The target was a bacterial Pleckstrin homology domain-containing protein from Paenibacillus.

Target sequence: MKWVAQLPYYKIQREIKDGEQRSITCNRLMYLYKDRVVTRHREFPIKDILDMSYRSMGGSEGMFYLYTSKGVYTYLVECDPESFIDTFKEQQMNKIERTGRP

Starting nanobody (VHH), numbered sequentially along the chain: ELQLVESGGGLVQAGGSLTVSCAASGRTSSIDLMGWSRQAPGKERELVAVIPDTGTTYYADTVKGRFTISRDNAKNTLYLQMNSLKPEDTAMYYCAAYIAIPPLLEYWGQGTQVTVSG

Folding the sequences together gives this model.
Amino acid sequence: MKWVAQLPYYKIQREIKDGEQRSITCNRLMYLYKDRVVTRHREFPIKDILDMSYRSMGGSEGMFYLYTSKGVYTYLVECDPESFIDTFKEQQMNKIERTGRP
Amino acid sequence: ELQLVESGGGLVQAGGSLTVSCAASGRTSSIDLMGWSRQAPGKERELVAVIPDTGTTYYADTVKGRFTISRDNAKNTLYLQMNSLKPEDTAMYYCAAYIAIPPLLEYWGQGTQVTVSG
Repeated sequence: MKWVAQLPYYKIQREIKDGEQRSITCNRLMYLYKDRVVTRHREFPIKDILDMSYRSMGGSEGMFYLYTSKGVYTYLVECDPESFIDTFKEQQMNKIERTGRP
Repeated sequence: ELQLVESGGGLVQAGGSLTVSCAASGRTSSIDLMGWSRQAPGKERELVAVIPDTGTTYYADTVKGRFTISRDNAKNTLYLQMNSLKPEDTAMYYCAAYIAIPPLLEYWGQGTQVTVSG
């Protein structure tokens, strides 16, 4: 099954080398499928996802929030994830037949 | 460091109401969002409600329309007003606070028991 949207995110890892602490940026991708969201370490069935949101931290950087039945998951992003979130919401609306009925 | 203490749990009749509270102390100015989760015996912990510092709230479908999350920043206190309680709402209710600094720091309280008798 092919993904319908992707979102670059990153993680900062702390490591100690030669007695010196340093930070390493790890770039990763999140994928939206019809039935799930897939990250480096987790899969989330769409049925378990309550919502998605974004909070800018200045410039283009920010925090993407994934609200699930099992908890809140946060991901650092360097671009506004609006298109990813909109695709998720459009996909959810397309699963509900729109007939014009009230 | 951030500490969270829940209170207000107890026994309540089905159809009744109860408010649980979570007092935050310590590094409270760093909190990005707070929330409530619950765990019933033999079940996995589940998210109930979250409130970011922007004020837009999110609720699990099982409690939407019955529960209201709110936050008093002056008192550093999170509330969950629970109305129209059902026996299936019986659980240990945990307060959580999230500091969105990589890696994510999650802080949890000890929980407060809510028991709804039918």

All structures and changes in binding described here were computational predictions, and none was confirmed by measurement.

## Round 1: positions 53 and 102

Modeling suggested that, upon mutating D to N at position 53 and P to S at position 102, the binder lost affinity for the target. In CDR2, D53 had formed a salt bridge with target R55, while P102 in CDR3 had rested against target I12. The variant could not be placed reliably, so lost charge and lost nonpolar contact were both possible causes. The starting design remained the reference, the best design so far.

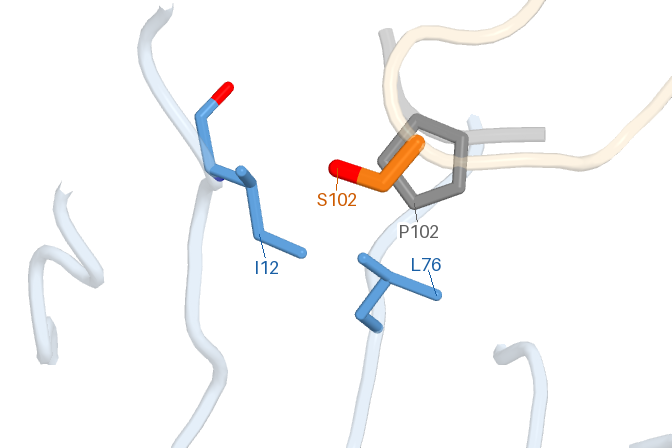
P to S at position 102, overlaid on the earlier pose, with the old side chain in gray, the new one in orange and target residues I12 and L76 in blue. Here and below, any dashes link polar atoms that lie close in one sampled model; some don't hold up in repeat predictions, and the text doesn't count them.

## Round 2: positions 32 and 33

After D to L at position 32 and L to D at position 33, predicted affinity was reduced. Both positions lie in CDR1. D32 had made a salt bridge with target R55 and a hydrogen bond to target Y65, and L33 had leaned on that tyrosine. No dependable pose emerged, but the swap plausibly took a partner from the arginine while putting a charge beside an aromatic ring.

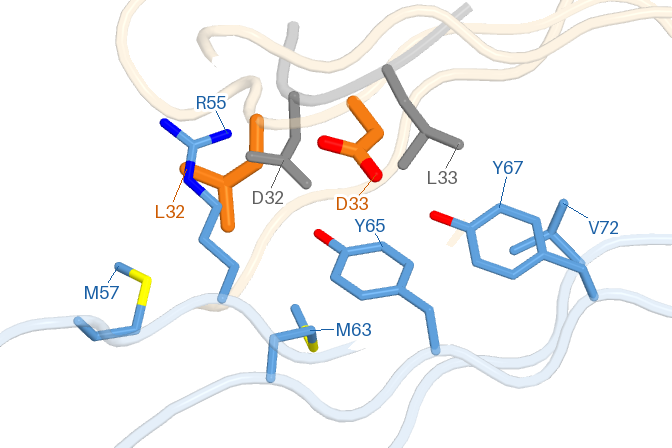
D to L at position 32 and L to D at position 33, with target R55, Y65 and their neighbors.

## Round 3: positions 52, 53 and 101

For P to E at position 52, D to E at position 53 and I to G at position 101, the model predicted greatly improved binding. In CDR2, P52 had made no consistent contact, whereas E52 hydrogen-bonded to target S53 and Y67, whose hydroxyl groups suit a carboxylate. E53 kept the salt bridge to target R55, and G101 in CDR3 grazed target M63, where I101 had lacked a steady partner.

In the framework, L47 gained contact with target L50 and T68 while leaving G71, and binder A60 also reached target L50. Binder D32 lost its hydrogen bond to target Y65. The new bonds from E52 were an appealing explanation, though no mutation was tested alone. All three were carried forward in the new reference.

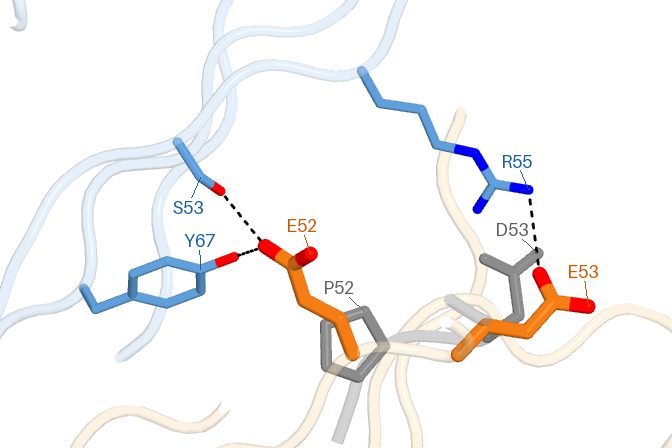
P to E at position 52 and D to E at position 53, with target S53, R55 and Y67.

## Round 4: positions 30 and 100

Modeling suggested that, with S to G at position 30 and A to L at position 100, the binder lost a great deal of affinity. Position 30 in CDR1 had no lasting contact either way. In CDR3, A100 had only brushed target M63 and Y65. L100 pressed against Y65, but binder L33 lost its own contact with that ring, suggesting that the larger side chain displaced it.

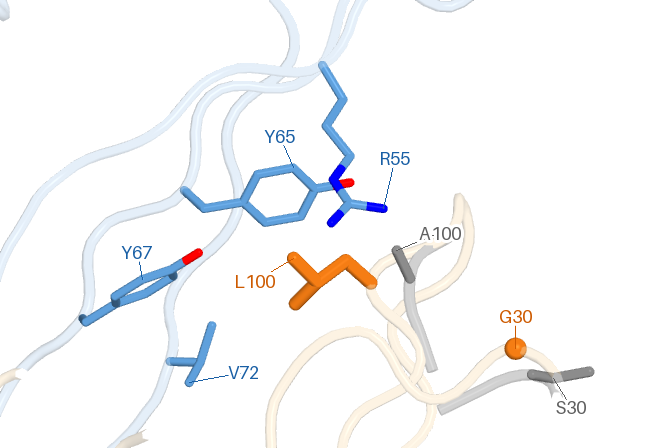
A to L at position 100 and S to G at position 30, with the old binder overlaid on the new pose near target R55, Y65, Y67 and V72.

## Round 5: positions 52 and 101

After E to F at position 52 and G to D at position 101, predicted affinity fell. F52 gave up the hydrogen bonds to target S53 and Y67 and lay against target L50, D51 and Y67 instead. Binder position 101 traded a faint contact with target M63 for one with Y65. The binder also sat differently on the target, making either side chain hard to blame.

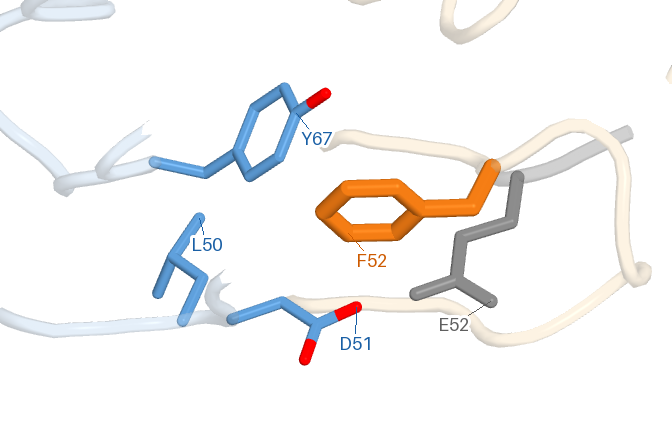
E to F at position 52, with the old binder overlaid on the new pose near target L50, D51 and Y67.

## Round 6: positions 33, 53 and 98

For L to V at position 33, E to D at position 53 and Y to G at position 98, the model predicted severely impaired binding. In the reference, L33 met target Y65, E53 paired with target R55, and Y98 in CDR3 covered target V72. The variant had no trustworthy pose. Since aspartate preserved the charge, lost nonpolar surface at positions 33 and 98 seemed the likelier cause.

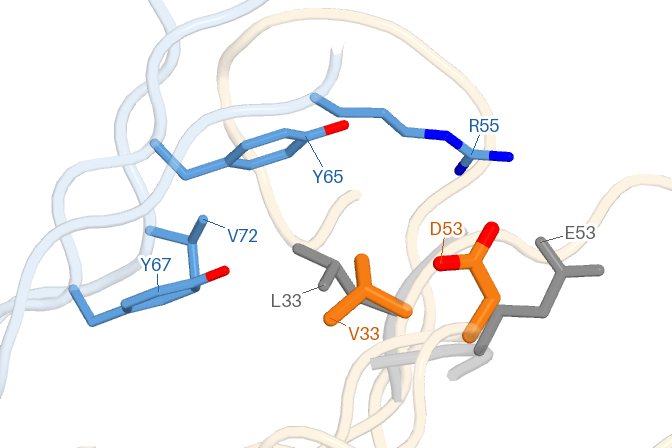
L to V at position 33 and E to D at position 53, overlaid on the earlier pose with target R55, Y65, Y67 and V72.

## Round 7: positions 32 and 98

Modeling suggested that, upon mutating D to L at position 32 and Y to I at position 98, the binder lost much of its affinity. Leucine could not replace the salt bridge from D32 to target R55, and isoleucine offered target V72 a smaller, branched surface in place of a flat ring. Either might have mattered, but the variant's placement was too uncertain to tell.

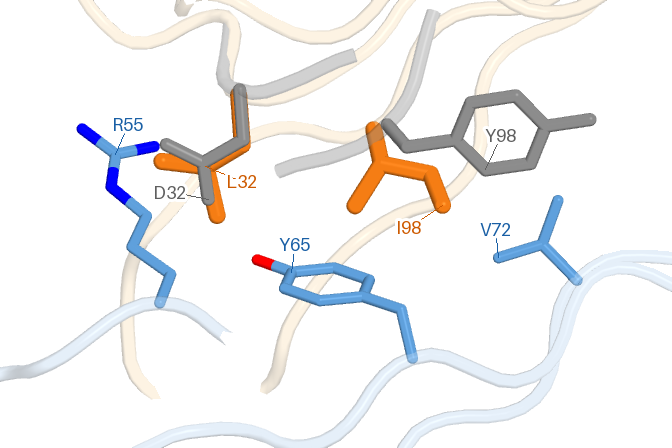
D to L at position 32 and Y to I at position 98, overlaid on the earlier pose with target R55, Y65 and V72.

## Round 8: positions 32 and 100

After D to L at position 32 and A to R at position 100, predicted affinity dropped sharply. Target R55 again lost an acidic partner, and a long, positive side chain replaced the alanine beside target M63 and Y65. Crowding or charge repulsion may have added to the cost, though there was no reliable structure to check.

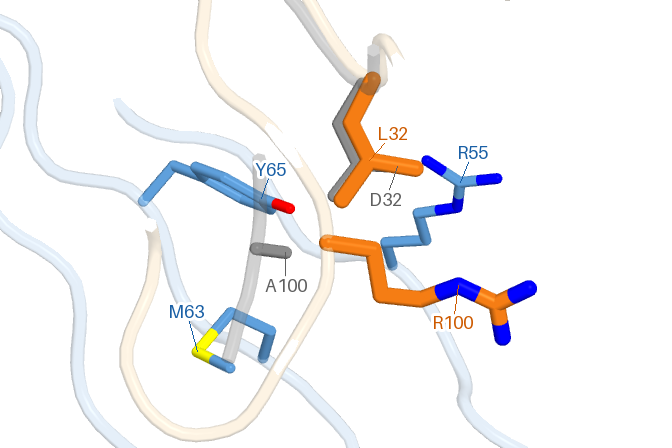
D to L at position 32 and A to R at position 100, overlaid on the earlier pose with target R55, M63 and Y65.

## Round 9: positions 30 and 52

For S to G at position 30 and E to L at position 52, the model predicted impaired binding. Position 30 still had no steady contact. L52 lay against target Y67, but its side chain could not hydrogen-bond to that residue or to target S53.

Elsewhere, binder D32 regained its hydrogen bond to target Y65, and L47 returned to target G71. However, binder L47 and A60 left target L50, and L104 in CDR3 left target V72. The new contacts apparently did not make up for those lost.

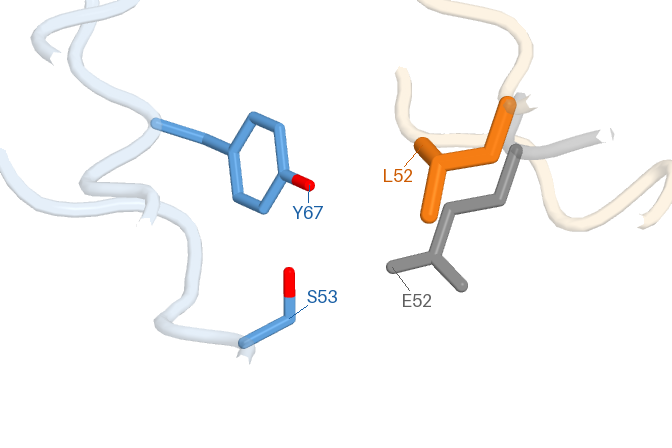
E to L at position 52, with target S53 and Y67.

## Round 10: positions 33, 50 and 53

Modeling suggested that, with L to I at position 33, V to F at position 50 and E to T at position 53, the binder suffered a large loss of affinity. These residues had contacted target Y65, Y67 and R55, respectively. Threonine removed a charge, phenylalanine may have been too bulky for the valine's place in CDR2, and isoleucine changed the shape facing Y65. Without a credible pose, these remained guesses.

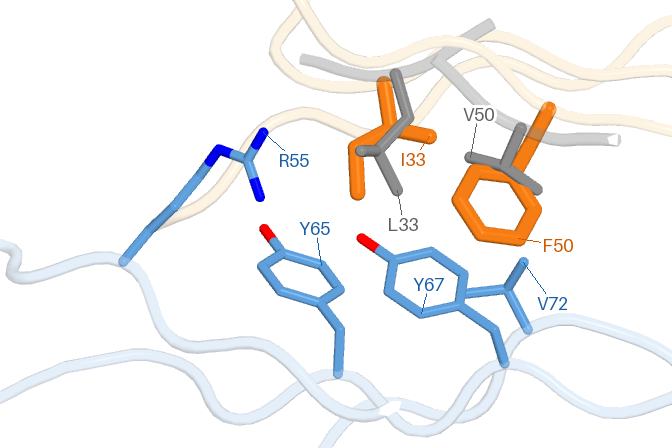
L to I at position 33 and V to F at position 50, with target R55, Y65, Y67 and V72.

## Round 11: positions 52 and 102

After E to L at position 52 and P to L at position 102, predicted affinity was greatly reduced. In the reference, E52 bonded to target S53 and Y67, and P102 sat against target L76. The variant could not be positioned with confidence. Round 9 had shared L52 with a milder loss, hinting that the rigid proline helped shape CDR3.

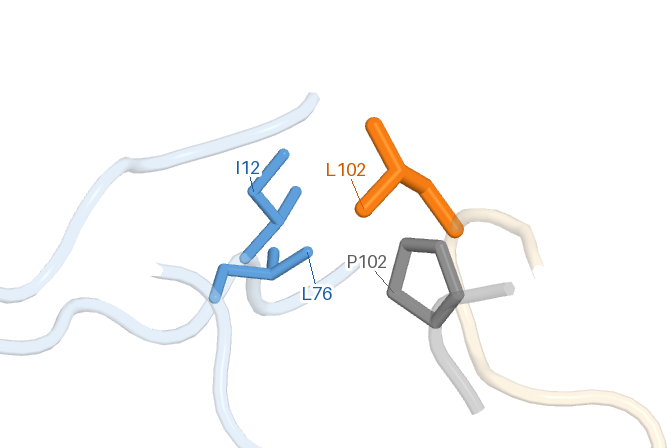
P to L at position 102, with target I12 and L76.

## Round 12: positions 53 and 98

For E to Q at position 53 and Y to I at position 98, the model predicted much weaker binding. Glutamine matches glutamate in size but cannot form its salt bridge with target R55, and isoleucine removed the ring that had covered target V72. No convincing arrangement emerged to separate the two effects.

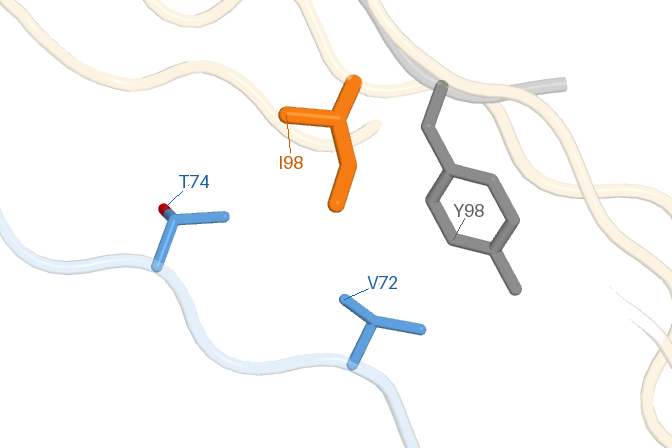
Y to I at position 98, with target V72 and T74.

## Round 13: positions 53 and 56

Modeling suggested that, upon mutating E to D at position 53 and T to N at position 56, the binder gained affinity. D53, the starting residue, kept the salt bridge with target R55 on a shorter side chain. Position 56, also in CDR2, made no steady contact before or after, while binder A100 settled more closely against target Y65. These small changes did not clearly explain the gain. Both mutations were carried forward in the new reference.

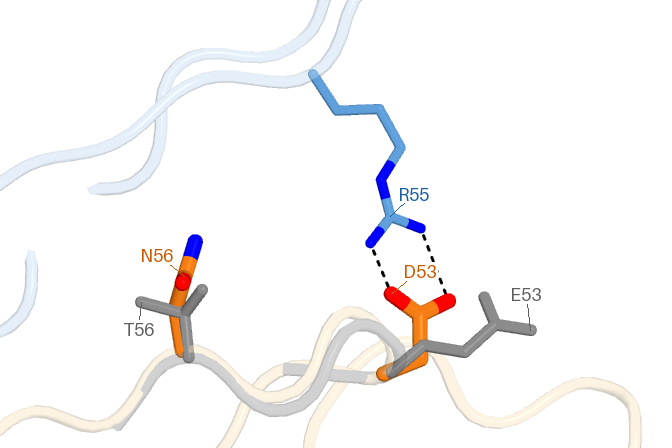
E to D at position 53 and T to N at position 56, with target R55.

## Round 14: positions 54 and 98

After T to Y at position 54 and Y to I at position 98, predicted affinity fell steeply. T54 in CDR2 had only skimmed target R55, and Y98 had rested on target V72. The new contacts could not be established. Every variant lacking Y98 had fared very poorly, which suggested that the ring mattered, although it was never replaced alone.

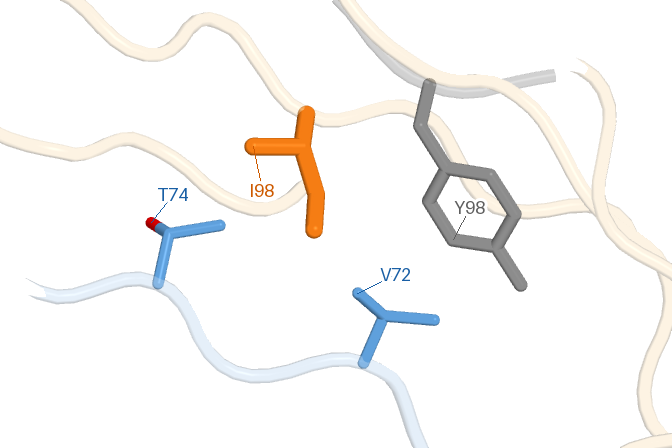
Y to I at position 98, shown beside target V72 and T74.

## Round 15: positions 52, 58 and 104

For E to L at position 52, Y to I at position 58 and L to Y at position 104, the model predicted roughly unaltered binding. L52 lost the hydrogen bonds to target S53 and Y67 and scarcely reached either. In CDR2, I58 kept the tyrosine's contacts with target D51 and Y67 and added L50. Y104 stayed on target T74 but exchanged V72 for M63.

Binder D32 drew closer to target R55 and hydrogen-bonded to Y65, while binder L47 and A60 left target L50 and A100 lost its close fit with target Y65. Gains and losses seemed to cancel, so E52 was apparently replaceable in this setting. The reference stayed as it was.

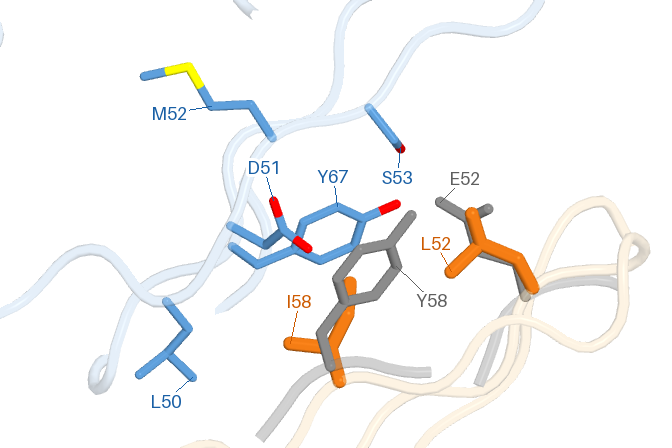
Y to I at position 58 and E to L at position 52, with target L50, D51, M52, S53 and Y67.

## Round 16: positions 32, 33 and 101

Modeling suggested that, with D to L at position 32, L to G at position 33 and G to L at position 101, the binder lost a great deal of affinity. The mutations removed an acid paired with target R55, stripped away a side chain spanning target Y65 and Y67, and added bulk near target M63. Any of these could have contributed, and the pose was unresolved.

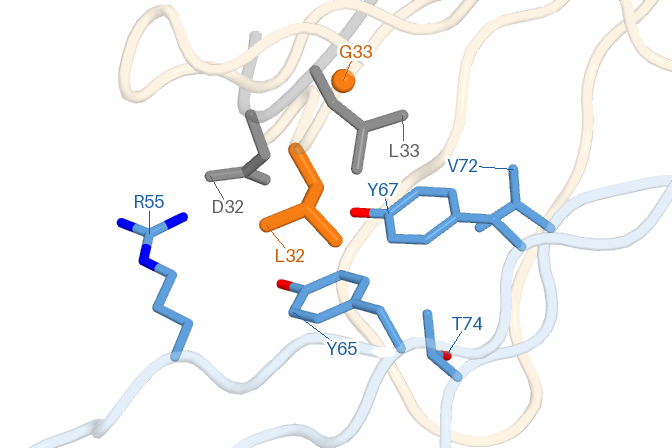
D to L at position 32 and L to G at position 33, with target R55, Y65, Y67, V72 and T74.

## Round 17: positions 30, 32 and 100

After S to G at position 30, D to E at position 32 and A to L at position 100, predicted affinity was far lower. E32 preserved the salt bridge to target R55. L100 lay against target R55 and Y65 and added a backbone hydrogen bond to the latter. Yet binder L33 lost contact with Y65, as in round 4. Round 9 had included G30 without that loss, pointing to L100 as the likelier source of the displacement.

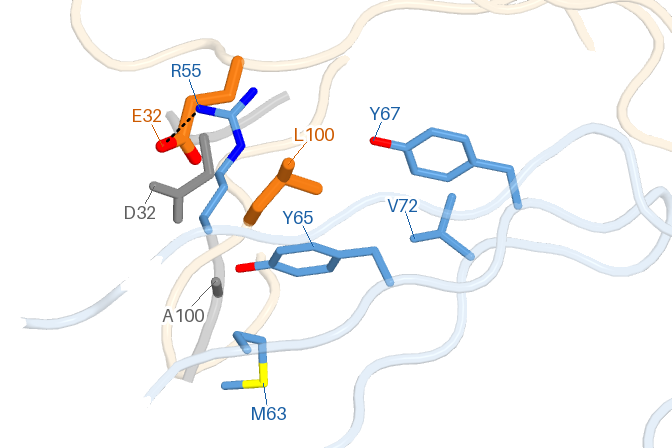
A to L at position 100 and D to E at position 32, with target R55, M63, Y65, Y67 and V72.

## Round 18: positions 32 and 52

For D to N at position 32 and E to V at position 52, the model predicted severely impaired binding. N32 still touched target R55, but without a salt bridge. V52 lost the hydrogen bonds to target S53 and Y67 and only grazed the tyrosine, while binder A60 left target L50. Simple contact was probably a poor substitute for the charged and polar interactions.

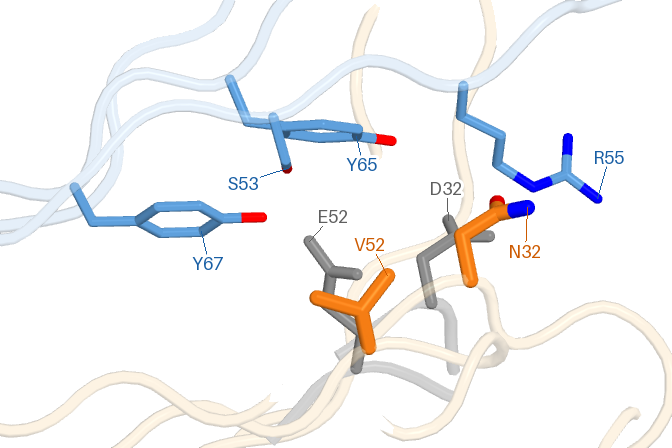
E to V at position 52 and D to N at position 32, with target S53, R55, Y65 and Y67.

## What the predictions favored

The best design came from round 13 and was predicted to bind far better than the start, with moderate confidence in its interface. It carried P to E at position 52, T to N at position 56 and I to G at position 101, while position 53 had returned to aspartate.

Final sequence: ELQLVESGGGLVQAGGSLTVSCAASGRTSSIDLMGWSRQAPGKERELVAVIEDTGNTYYADTVKGRFTISRDNAKNTLYLQMNSLKPEDTAMYYCAAYIAGPPLLEYWGQGTQVTVSG

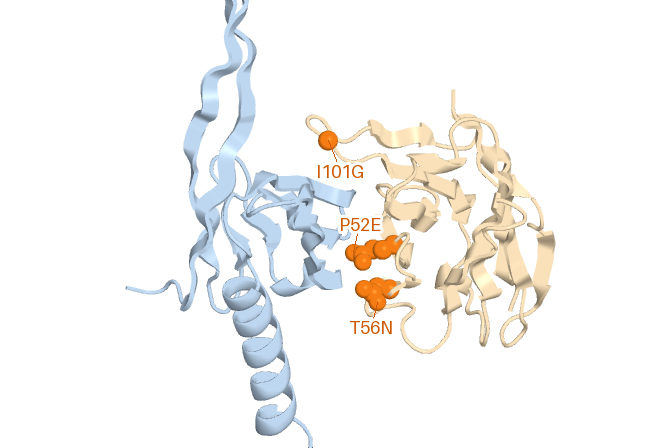
The final complex, with the target in pale blue, the binder in pale orange and the side chains that differ from the start as orange spheres.

Because mutations always came in groups, the lessons for single positions were inferences. The predictions favored acids at binder positions 32 and 53 to pair with target R55, with aspartate at both in the best design. They also favored glutamate at position 52 for hydrogen bonds to target S53 and Y67, although leucine broke even alongside changes at positions 58 and 104.

Around these, the models favored nonpolar and aromatic side chains fitted to the target's strands. Binder L33, V50, Y58 and A100 covered the patch formed by target Y65 and Y67, binder Y98 and L104 met target V72, and P102 met target L76. The framework, never mutated here, took part too: E44 formed a salt bridge with target K70, L47 made a backbone hydrogen bond with target S69, and both L47 and A60 touched target L50.

The predictions argued against neutralizing either partner of target R55, replacing binder L33, Y98 or P102, or enlarging binder A100, where added contacts came with the loss of an existing one.